The target is a DUF3086 domain-containing protein from Synechococcales.

Target sequence: MKGFQEYLGGALQDLVQSVENLELVVQPMVVQPSPLDQAADNAAAPDKPGESTPPPAVADTFRPDEELIRQTLERFLKQPDVYADPWNLRRSIDARDTALLEDWFFNQGGRGAQPSRGTRPRNILVSAALIAVIGELYGDQFQCLVLAGGPERLGEWRRGLQDALGLGREDFGPSSGIVLFERPEALVERADRLEERGEVPLILIDAAERSVDIPVLQFPLWLAFAAGPGERLDDDDLL

Starting minibinder sequence: SKRELKDAYFGFVGAMLELFPDNQPLLYYTRNLAGKLSALFSTGASEAELDRRARAIVDEFMRLAKAEIERQKAAQ

A model of the two together, with the target as the first chain:
Amino acid sequence: MKGFQEYLGGALQDLVQSVENLELVVQPMVVQPSPLDQAADNAAAPDKPGESTPPPAVADTFRPDEELIRQTLERFLKQPDVYADPWNLRRSIDARDTALLEDWFFNQGGRGAQPSRGTRPRNILVSAALIAVIGELYGDQFQCLVLAGGPERLGEWRRGLQDALGLGREDFGPSSGIVLFERPEALVERADRLEERGEVPLILIDAAERSVDIPVLQFPLWLAFAAGPGERLDDDDLL
Amino acid sequence: SKRELKDAYFGFVGAMLELFPDNQPLLYYTRNLAGKLSALFSTGASEAELDRRARAIVDEFMRLAKAEIERQKAAQ
């Protein structure tokens, strides 16, 4: 079928022309769905095709669990429990955090990028809330896989998840609930083996990961954040 | 075939990831494009329906990406 090939070729050429004369974009990212909502006739269109019926099969992945997911998120919002058992959320989140996760579950079907919540620790906290919800859904039948490009950022993920979920060092590692990866190839191999065993890989992609392999993006559950305004993308990182 | 269709759309995603590797707003939209396409191609819809819905997803991405590129050019 040549039609889709011609369409995509045209779209690619259109964007290549559009980026001509665009200087290197190392400016701080201004990721606000609102500005694009106004300029672009709206964010409702990308996440939720406003006037057209959305593709229902994608959004239905979590429909059978909608009540449980919403009740769990509401509990995190309204009844934080700093003494929760391990793997349950020990820090409060706000209404924007719960709205972000509801969008991820019910509009993105468990795979997509989200705007930063302002700082790396906050993004990790929202990710911890996600892990706690996934634990309610899958029990022991999932493993969380974190991709970040260096030991410092992986350390931030480990410490933030330990704090938010009441975890210890024994909860991280190849035979544990959370595994940290610097390289996407190793993550993909792990995710493949989980699926072969009937288990669910939950993939978390650090905001600084720029060149994520396409195979990672084809797994069923992944969350990535855009870098926030207060999170400079390393002044010297011009790649 | 459905495989050829999926490969073409994810080839487009790959091209976008290479086109603006350090442009965080455009990478945000590209990752969301990938997510929507991945979810769509998991649905089992017919090839014609997959192409129709995938085109709508790419059309919206194109609109958002081009608007962001123009915003960035104006800010230079």
């Amino acid at each position: 079928m040549k039609g889709f090939q011609e369409y995509l070729g045209g779209a690619l050429q259109d964007l290549v022309q559009s980026v001509e004369n665009l200087e290197l974009v190392v400016q701080p990212m201004v990721v606000q769905p609102s500005p694009l909502d106004q300029a672009a006739d709206n964010a409702a269109a990308p996440d939720k095709p406003g006037e057209s019926t959305p593709p229902p099969a994608v959004a239905d992945t979590f429909r059978p669990d909608e009540e449980l997911i919403r009740q769990t998120l509401e509990r995190f919002l309204k009844q934080p429990d700093v003494y929760a058992d391990p793997w349950n959320l020990r820090r409060s989140i706000d209404a924007r955090d719960t709205a972000l996760l509801e969008d991820w579950f019910f509009n993105q079907g468990g795979r997509g990028a989200q705007p930063s919540r302002g700082t790396r620790p906050r993004n990790i906290l929202v990710s911890a809330a996600l892990i706690a919800v996934i634990g309610e859904l899958y029990g022991d039948q999932f493993q969380c896989l974190v991709l970040a490009g260096g030991p410092e950022r992986l350390g931030e993920w480990r410490r933030g998840l330990q704090d938010a979920l009441g975890l210890g060092r024994e909860d991280f590692g190849p035979s544990s609930g959370i595994v940290l990866f610097e390289r996407p190839e190793a993550l993909v191999e792990r995710a493949d083996r989980l699926e072969e065993r009937g288990e669910v890989p939950l993939i978390l992609i650090d905001a600084a990961e720029r060149s994520v392999d396409i195979p990672v993006l084809q797994f069923p559950l992944w969350l990535a954040f855009a870098a926030g305004p207060g999170e400079r993308l390393d002044d010297d990182d011009l790649l | 075939s459905k495989r050829e269709l999926k490969d073409a759309y994810f080839g487009f995603v790959g091209a976008m990831l290479e086109l603006f590797p350090d442009n965080q707003p455009l990478l945000y939209y590209t990752r969301n494009l990938a997510g929507k396409l991945s979810a769509l191609f998991s649905t089992g819809a017919s090839e014609a329906e997959l192409d129709r819905r995938a085109r709508a997803i790419v059309d919206e991405f194109m609109r958002l990406a081009k608007a962001e590129i123009e915003r960035q050019k104006a800010a230079q």

All structures and binding outcomes here are computed predictions, not measurements.

With threonine in place of the binder's Ala39, the first variant likely ranks below the starting sequence in predicted binding. This helix 2 alanine rests against the target's Val58 and Arg111. Threonine keeps the valine contact and hydrogen-bonds to the arginine instead of packing against it, so its branched side chain may cost more than the bond returns. The start remains the parent sequence, on which variants are built until one improves on it.

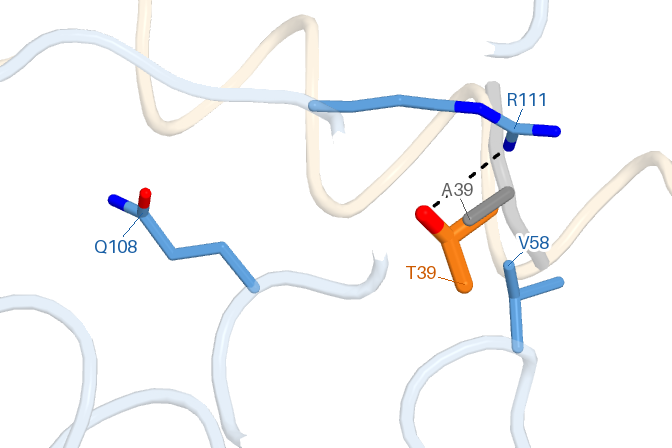
Threonine in place of Ala39 near target Val58 and Arg111, with the old side chain gray, the new one orange and target residues blue. Here and below, any dashes link polar atoms that lie close in one sampled model; only those that persist from model to model count as bonds in the text.

With tryptophans in place of Asn32 and Gly35, both in helix 2, the modelled binder plausibly binds worse. Trp35 packs against target Trp222, which glycine only grazed, but Trp32 loses the asparagine's hydrogen bonds to the target's Gln108 and Ala113 backbone. The binder also shifts, perhaps to accommodate the bulky rings.

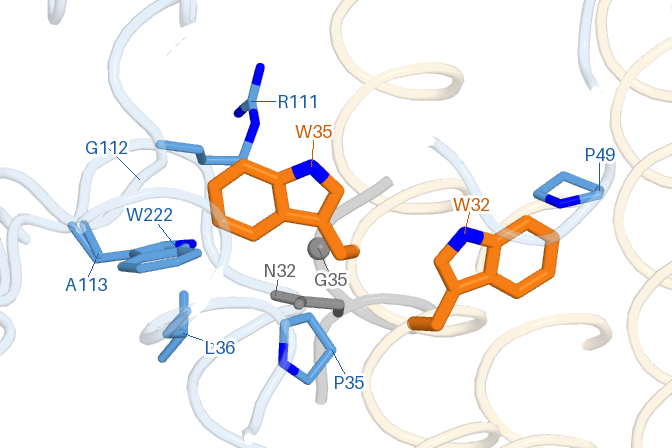
Tryptophans in place of Asn32 and Gly35, near target Arg111, Ala113 and Trp222.

There is reason to expect that glycine in place of Ala39 makes binding neither stronger nor weaker. Contact with target Val58 and Arg111 becomes faint, which suggests that the alanine's methyl group fits here but contributes little.

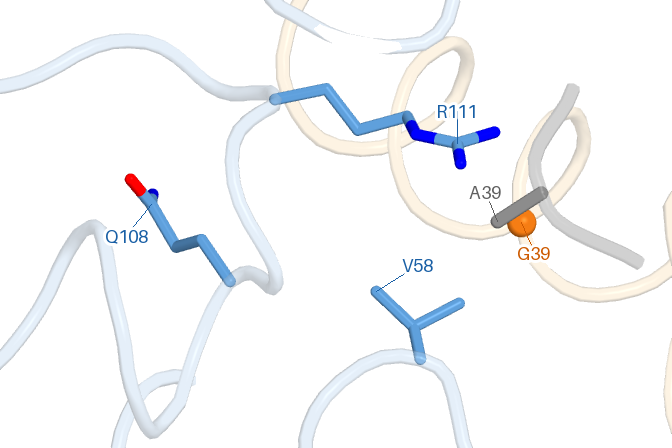
Glycine in place of Ala39, near target Val58 and Arg111.

What leucine in place of Phe12 and lysine in place of Asn32 do together is sharply reduce predicted binding. In helix 1, leucine still touches target Leu8 and Leu12 but no longer reaches Ala11. Lysine trades the asparagine's hydrogen bonds for a salt bridge to target Asp37. Either loss could be responsible.

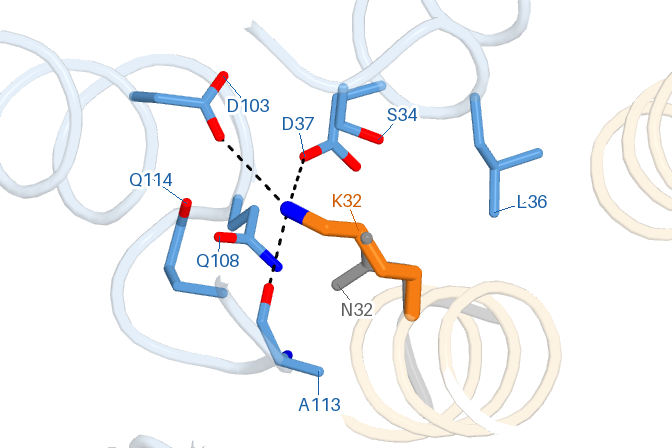
Lysine in place of Asn32, near target Asp37, Gln108 and Ala113.

For this binder, methionine in place of Phe10 is predicted to help binding. The helix 1 phenylalanine lies against target Ile214 and Gln218, whereas methionine keeps only the glutamine contact. The binder repositions, and its Arg31 meets target Trp222. A flexible side chain may allow a better fit than the rigid ring did. Met10 joins the parent sequence.

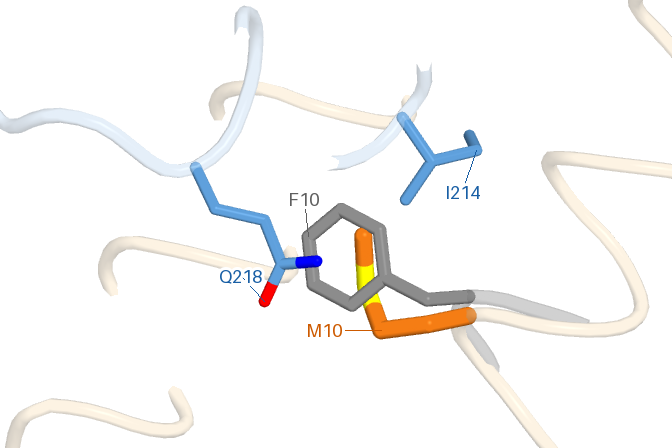
Methionine in place of Phe10, near target Ile214 and Gln218.

With serine in place of Asn32 and methionine in place of Ala39, the variant likely ranks far below the parent sequence in predicted binding. Serine seems too short to make the asparagine's hydrogen bonds, and methionine touches target Val58 but not Arg111. The binder moves, and its Ser38 loses a hydrogen bond to that arginine.

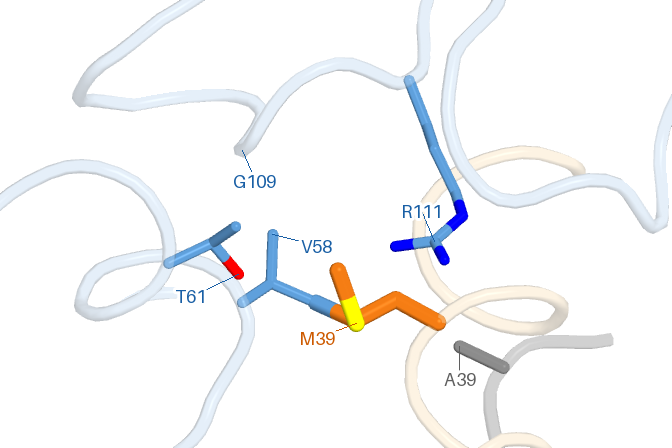
Methionine in place of Ala39, near target Val58 and Arg111.

With tyrosine in place of Ala34, the modelled binder plausibly binds much worse. The helix 2 alanine touches target Leu217; tyrosine also reaches Ile214 and Gln218, hydrogen-bonding to the latter's backbone. However, the binder's Val13 and Met10 lose their contacts with those same residues, so the ring appears to displace its own neighbours.

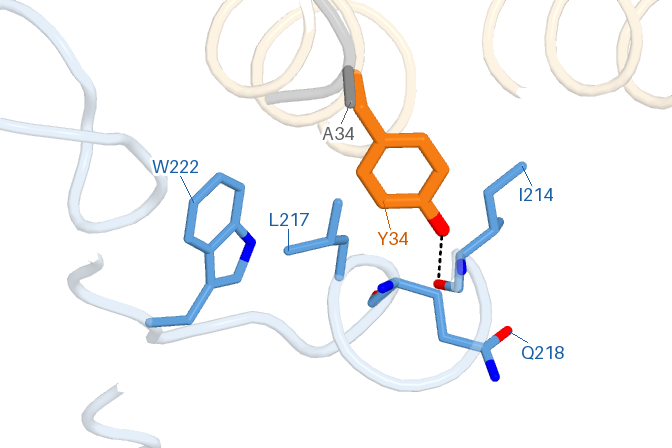
Tyrosine in place of Ala34, near target Ile214, Leu217 and Gln218.

We can expect asparagine in place of Met62 to leave binding about as strong as before. In helix 3, methionine covers target Ala11, Asp14 and Leu15, while asparagine reaches only the leucine. The wider packing appears dispensable.

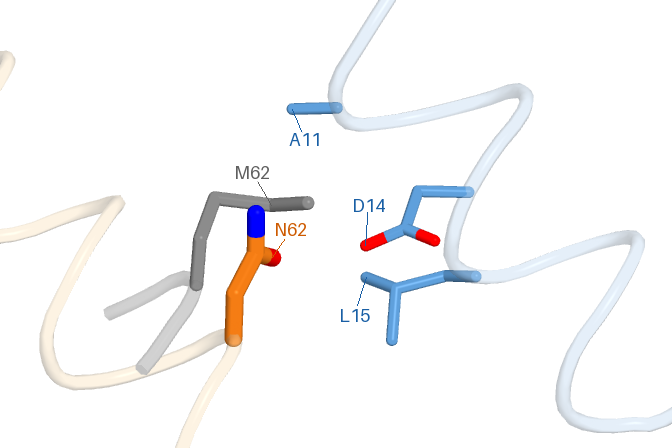
Asparagine in place of Met62, near target Ala11, Asp14 and Leu15.

What histidines in place of Lys66 and Arg71 do, basically, is leave predicted binding as it was. On helix 3, His66 replaces a salt bridge to target Asp14 with hydrogen bonds to Asp14 and Ser18 and packing against Leu15. His71 gives up the arginine's contact with target Val30. Gains and losses may cancel.

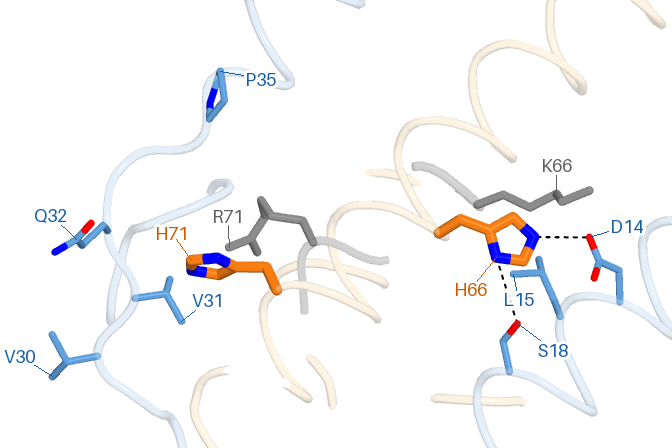
Histidines in place of Lys66 and Arg71, near target Asp14, Ser18 and Val30.

For this binder, leucine in place of Tyr9 with aspartate in place of Ala39 greatly hinders predicted binding. In helix 1, leucine keeps target Leu8 and adds Phe4. Aspartate forms a salt bridge to target Arg111, while the binder's Ser38 loses its hydrogen bond there. Burying a charge may be costly, though the mutations' effects cannot be separated.

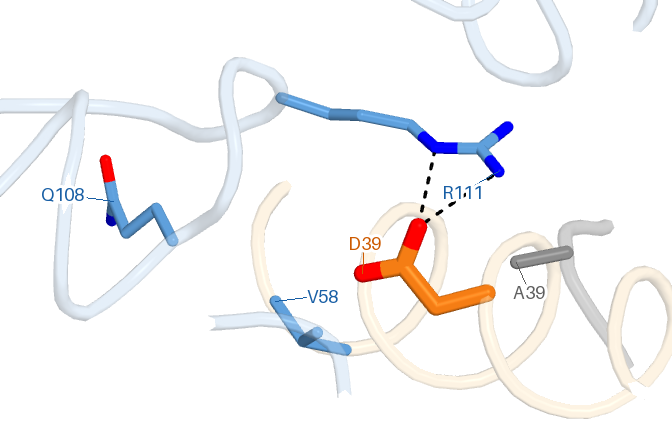
Aspartate in place of Ala39, near target Val58 and Arg111.

With serine in place of Asn23, the variant likely ranks above the parent sequence in predicted binding. This loop residue goes from brushing target Leu22 to brushing Leu24 and Val25. Elsewhere, binder Gln72 gains target Leu22 and binder Leu19 loses target Val16. These contacts do not clearly explain the gain. Ser23 is carried forward.

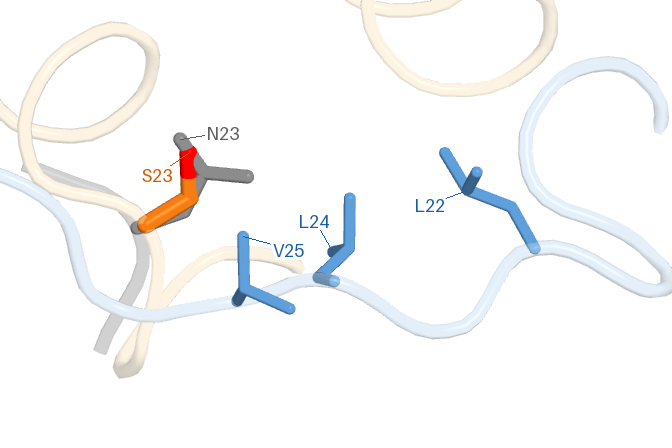
Serine in place of Asn23, near target Leu22, Leu24 and Val25.

With arginine in place of Pro21 and asparagine in place of Asp22, the modelled binder plausibly binds better. Position 21 stays at the fringe of the interface. Asn22 hydrogen-bonds to target Arg210, giving up the aspartate's salt bridge there and its contacts with target Val26. Binder Leu17 gains target Asp213 and Leu217, so the altered loop may let helix 1 settle closer. Both mutations enter the parent sequence.

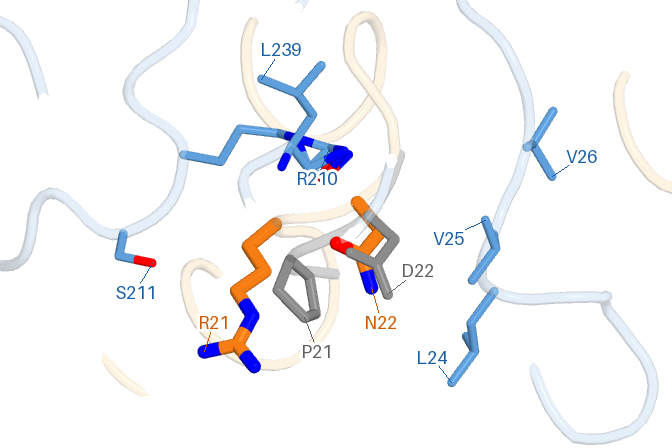
Arginine in place of Pro21 and asparagine in place of Asp22, near target Val26, Arg210 and Ser211.

There is reason to expect that valine in place of Ala75 neither strengthens nor weakens binding. At this end of helix 3, neither side chain makes lasting contact with the target.

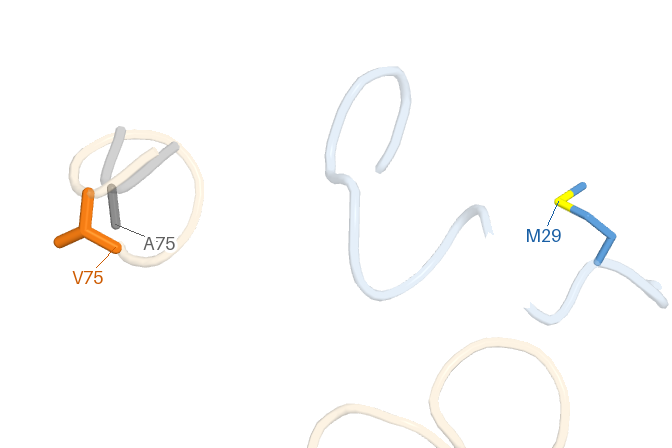
Valine in place of Ala75, shown with target Met29.

What leucine in place of Gln72 does is leave predicted binding essentially unchanged. Both side chains reach from helix 3 to target Leu22, and a more hydrophobic partner seems to offer no advantage.

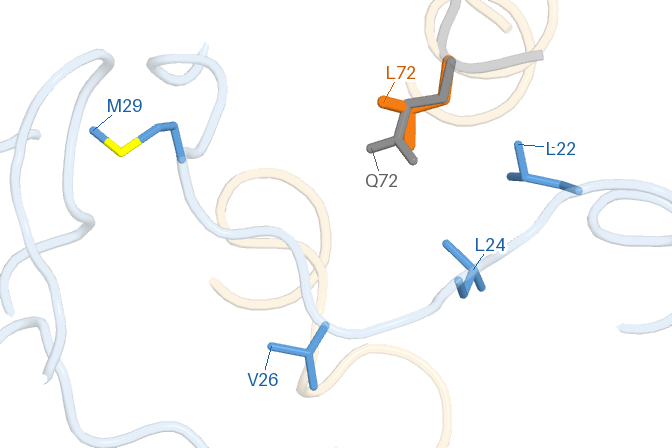
Leucine in place of Gln72, near target Leu22 and Leu24.

For this binder, aspartate in place of Phe20 is predicted to hinder binding. At the end of helix 1, the ring lies against target Leu15 and Val19. Aspartate holds neither, and the binder shifts. A short, charged side chain is probably a poor match for this nonpolar patch.

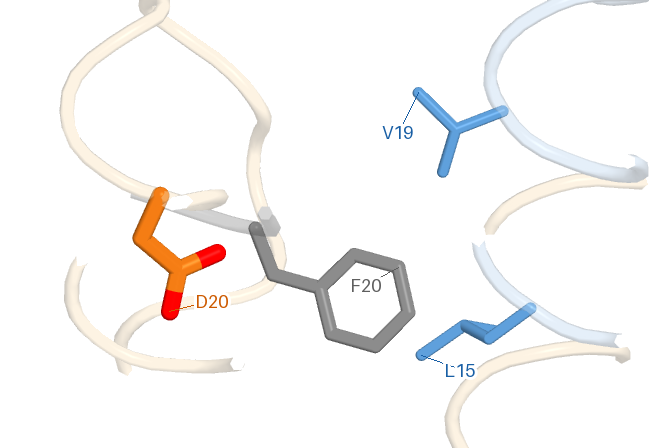
Aspartate in place of Phe20, near target Leu15 and Val19.

With valine in place of Gly14, the variant likely ranks below the parent sequence in predicted binding. This helix 1 glycine skims target Asp213 and Ile214. Valine adds no firm contact, and binder Leu17 loses target Leu217, suggesting that the extra bulk holds the surfaces apart.

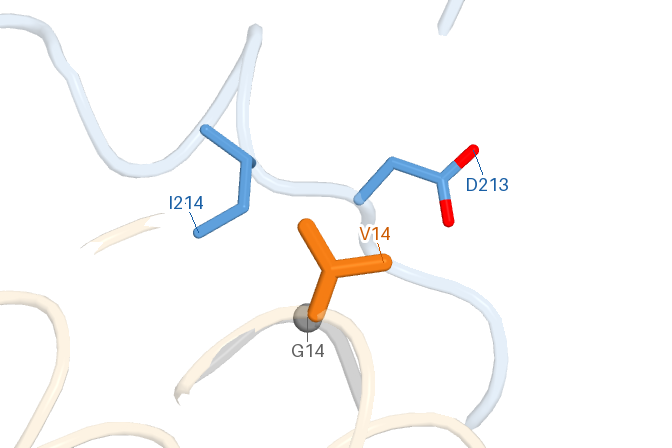
Valine in place of Gly14, near target Asp213 and Ile214.

With phenylalanine in place of Asn22 and leucine in place of Asn32, the modelled binder plausibly binds far worse. Neither new side chain can hydrogen-bond, so the links to the target's Arg210, Gln108 and Ala113 backbone disappear. Leucine still rests against that alanine, but packing apparently cannot make up for the combined loss.

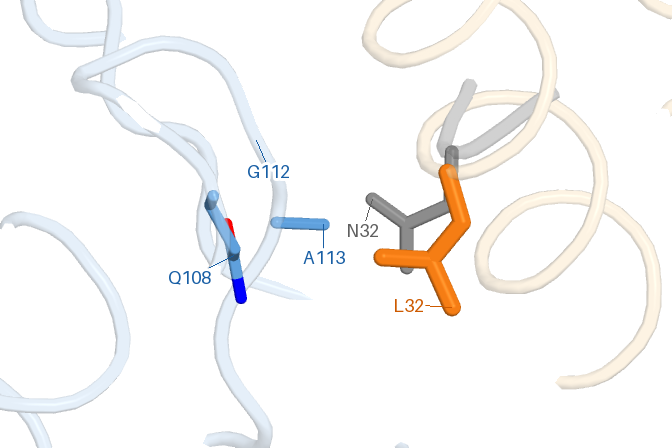
Leucine in place of Asn32, near target Gln108 and Ala113.

We can expect alanine in place of Gly14 to leave binding much the same. Like valine, it only grazes target Ile214, but binder Leu17 now keeps target Leu217. There seems to be room for a methyl group, though no benefit, and the parent sequence keeps its glycine.

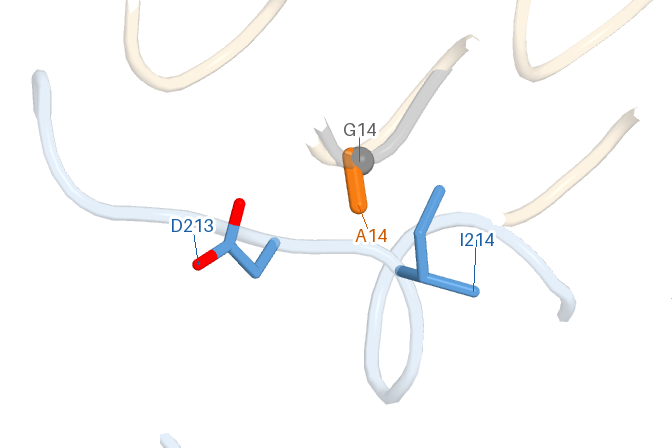
Alanine in place of Gly14, near target Asp213 and Ile214.

The best design carries Met10, Arg21, Asn22 and Ser23. It is predicted to bind far better than the start, and its interface is modelled with confidence.

Final sequence: SKRELKDAYMGFVGAMLELFRNSQPLLYYTRNLAGKLSALFSTGASEAELDRRARAIVDEFMRLAKAEIERQKAAQ

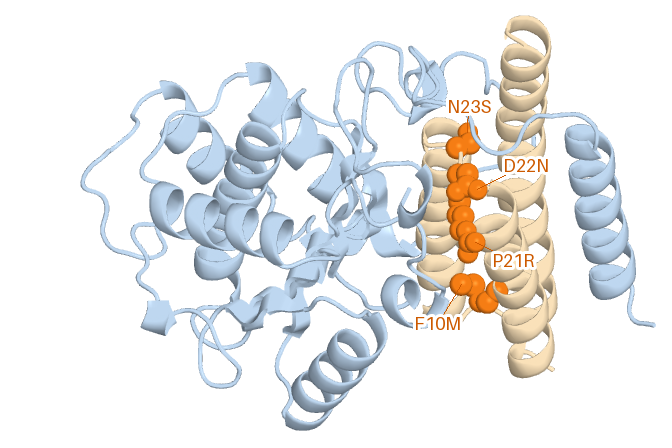
The final complex, with the target pale blue, the binder pale orange and side chains that differ from the start as orange spheres.

The predictions favor a binder that covers the target's nonpolar surfaces with hydrophobic side chains. Binder Phe12, Met16, Phe20 and Phe61 meet the target helix that runs through Leu8, Leu15 and Val19, and aspartate at binder position 20 is unfavorable. Binder Met10, Val13 and Leu17 gather around target Ile214, with flexible methionine preferred over phenylalanine at position 10.

Among the polar contacts, the predictions favor keeping binder Asn32 bonded to the target's Gln108 and Ala113 backbone. Every variant replacing it fares worse, although each also carries another mutation. In the binder's loop, they favor Ser23 and the pairing of Arg21 with Asn22, which bonds to target Arg210. Binder positions 62, 66, 71, 72 and 75 tolerate the substitutions tried.

The predictions also favor small side chains where the binder appears to sit close to the target: glycine or alanine at positions 14 and 39, and alanine at 34. Added bulk is best avoided at these positions, even when it brings a new hydrogen bond.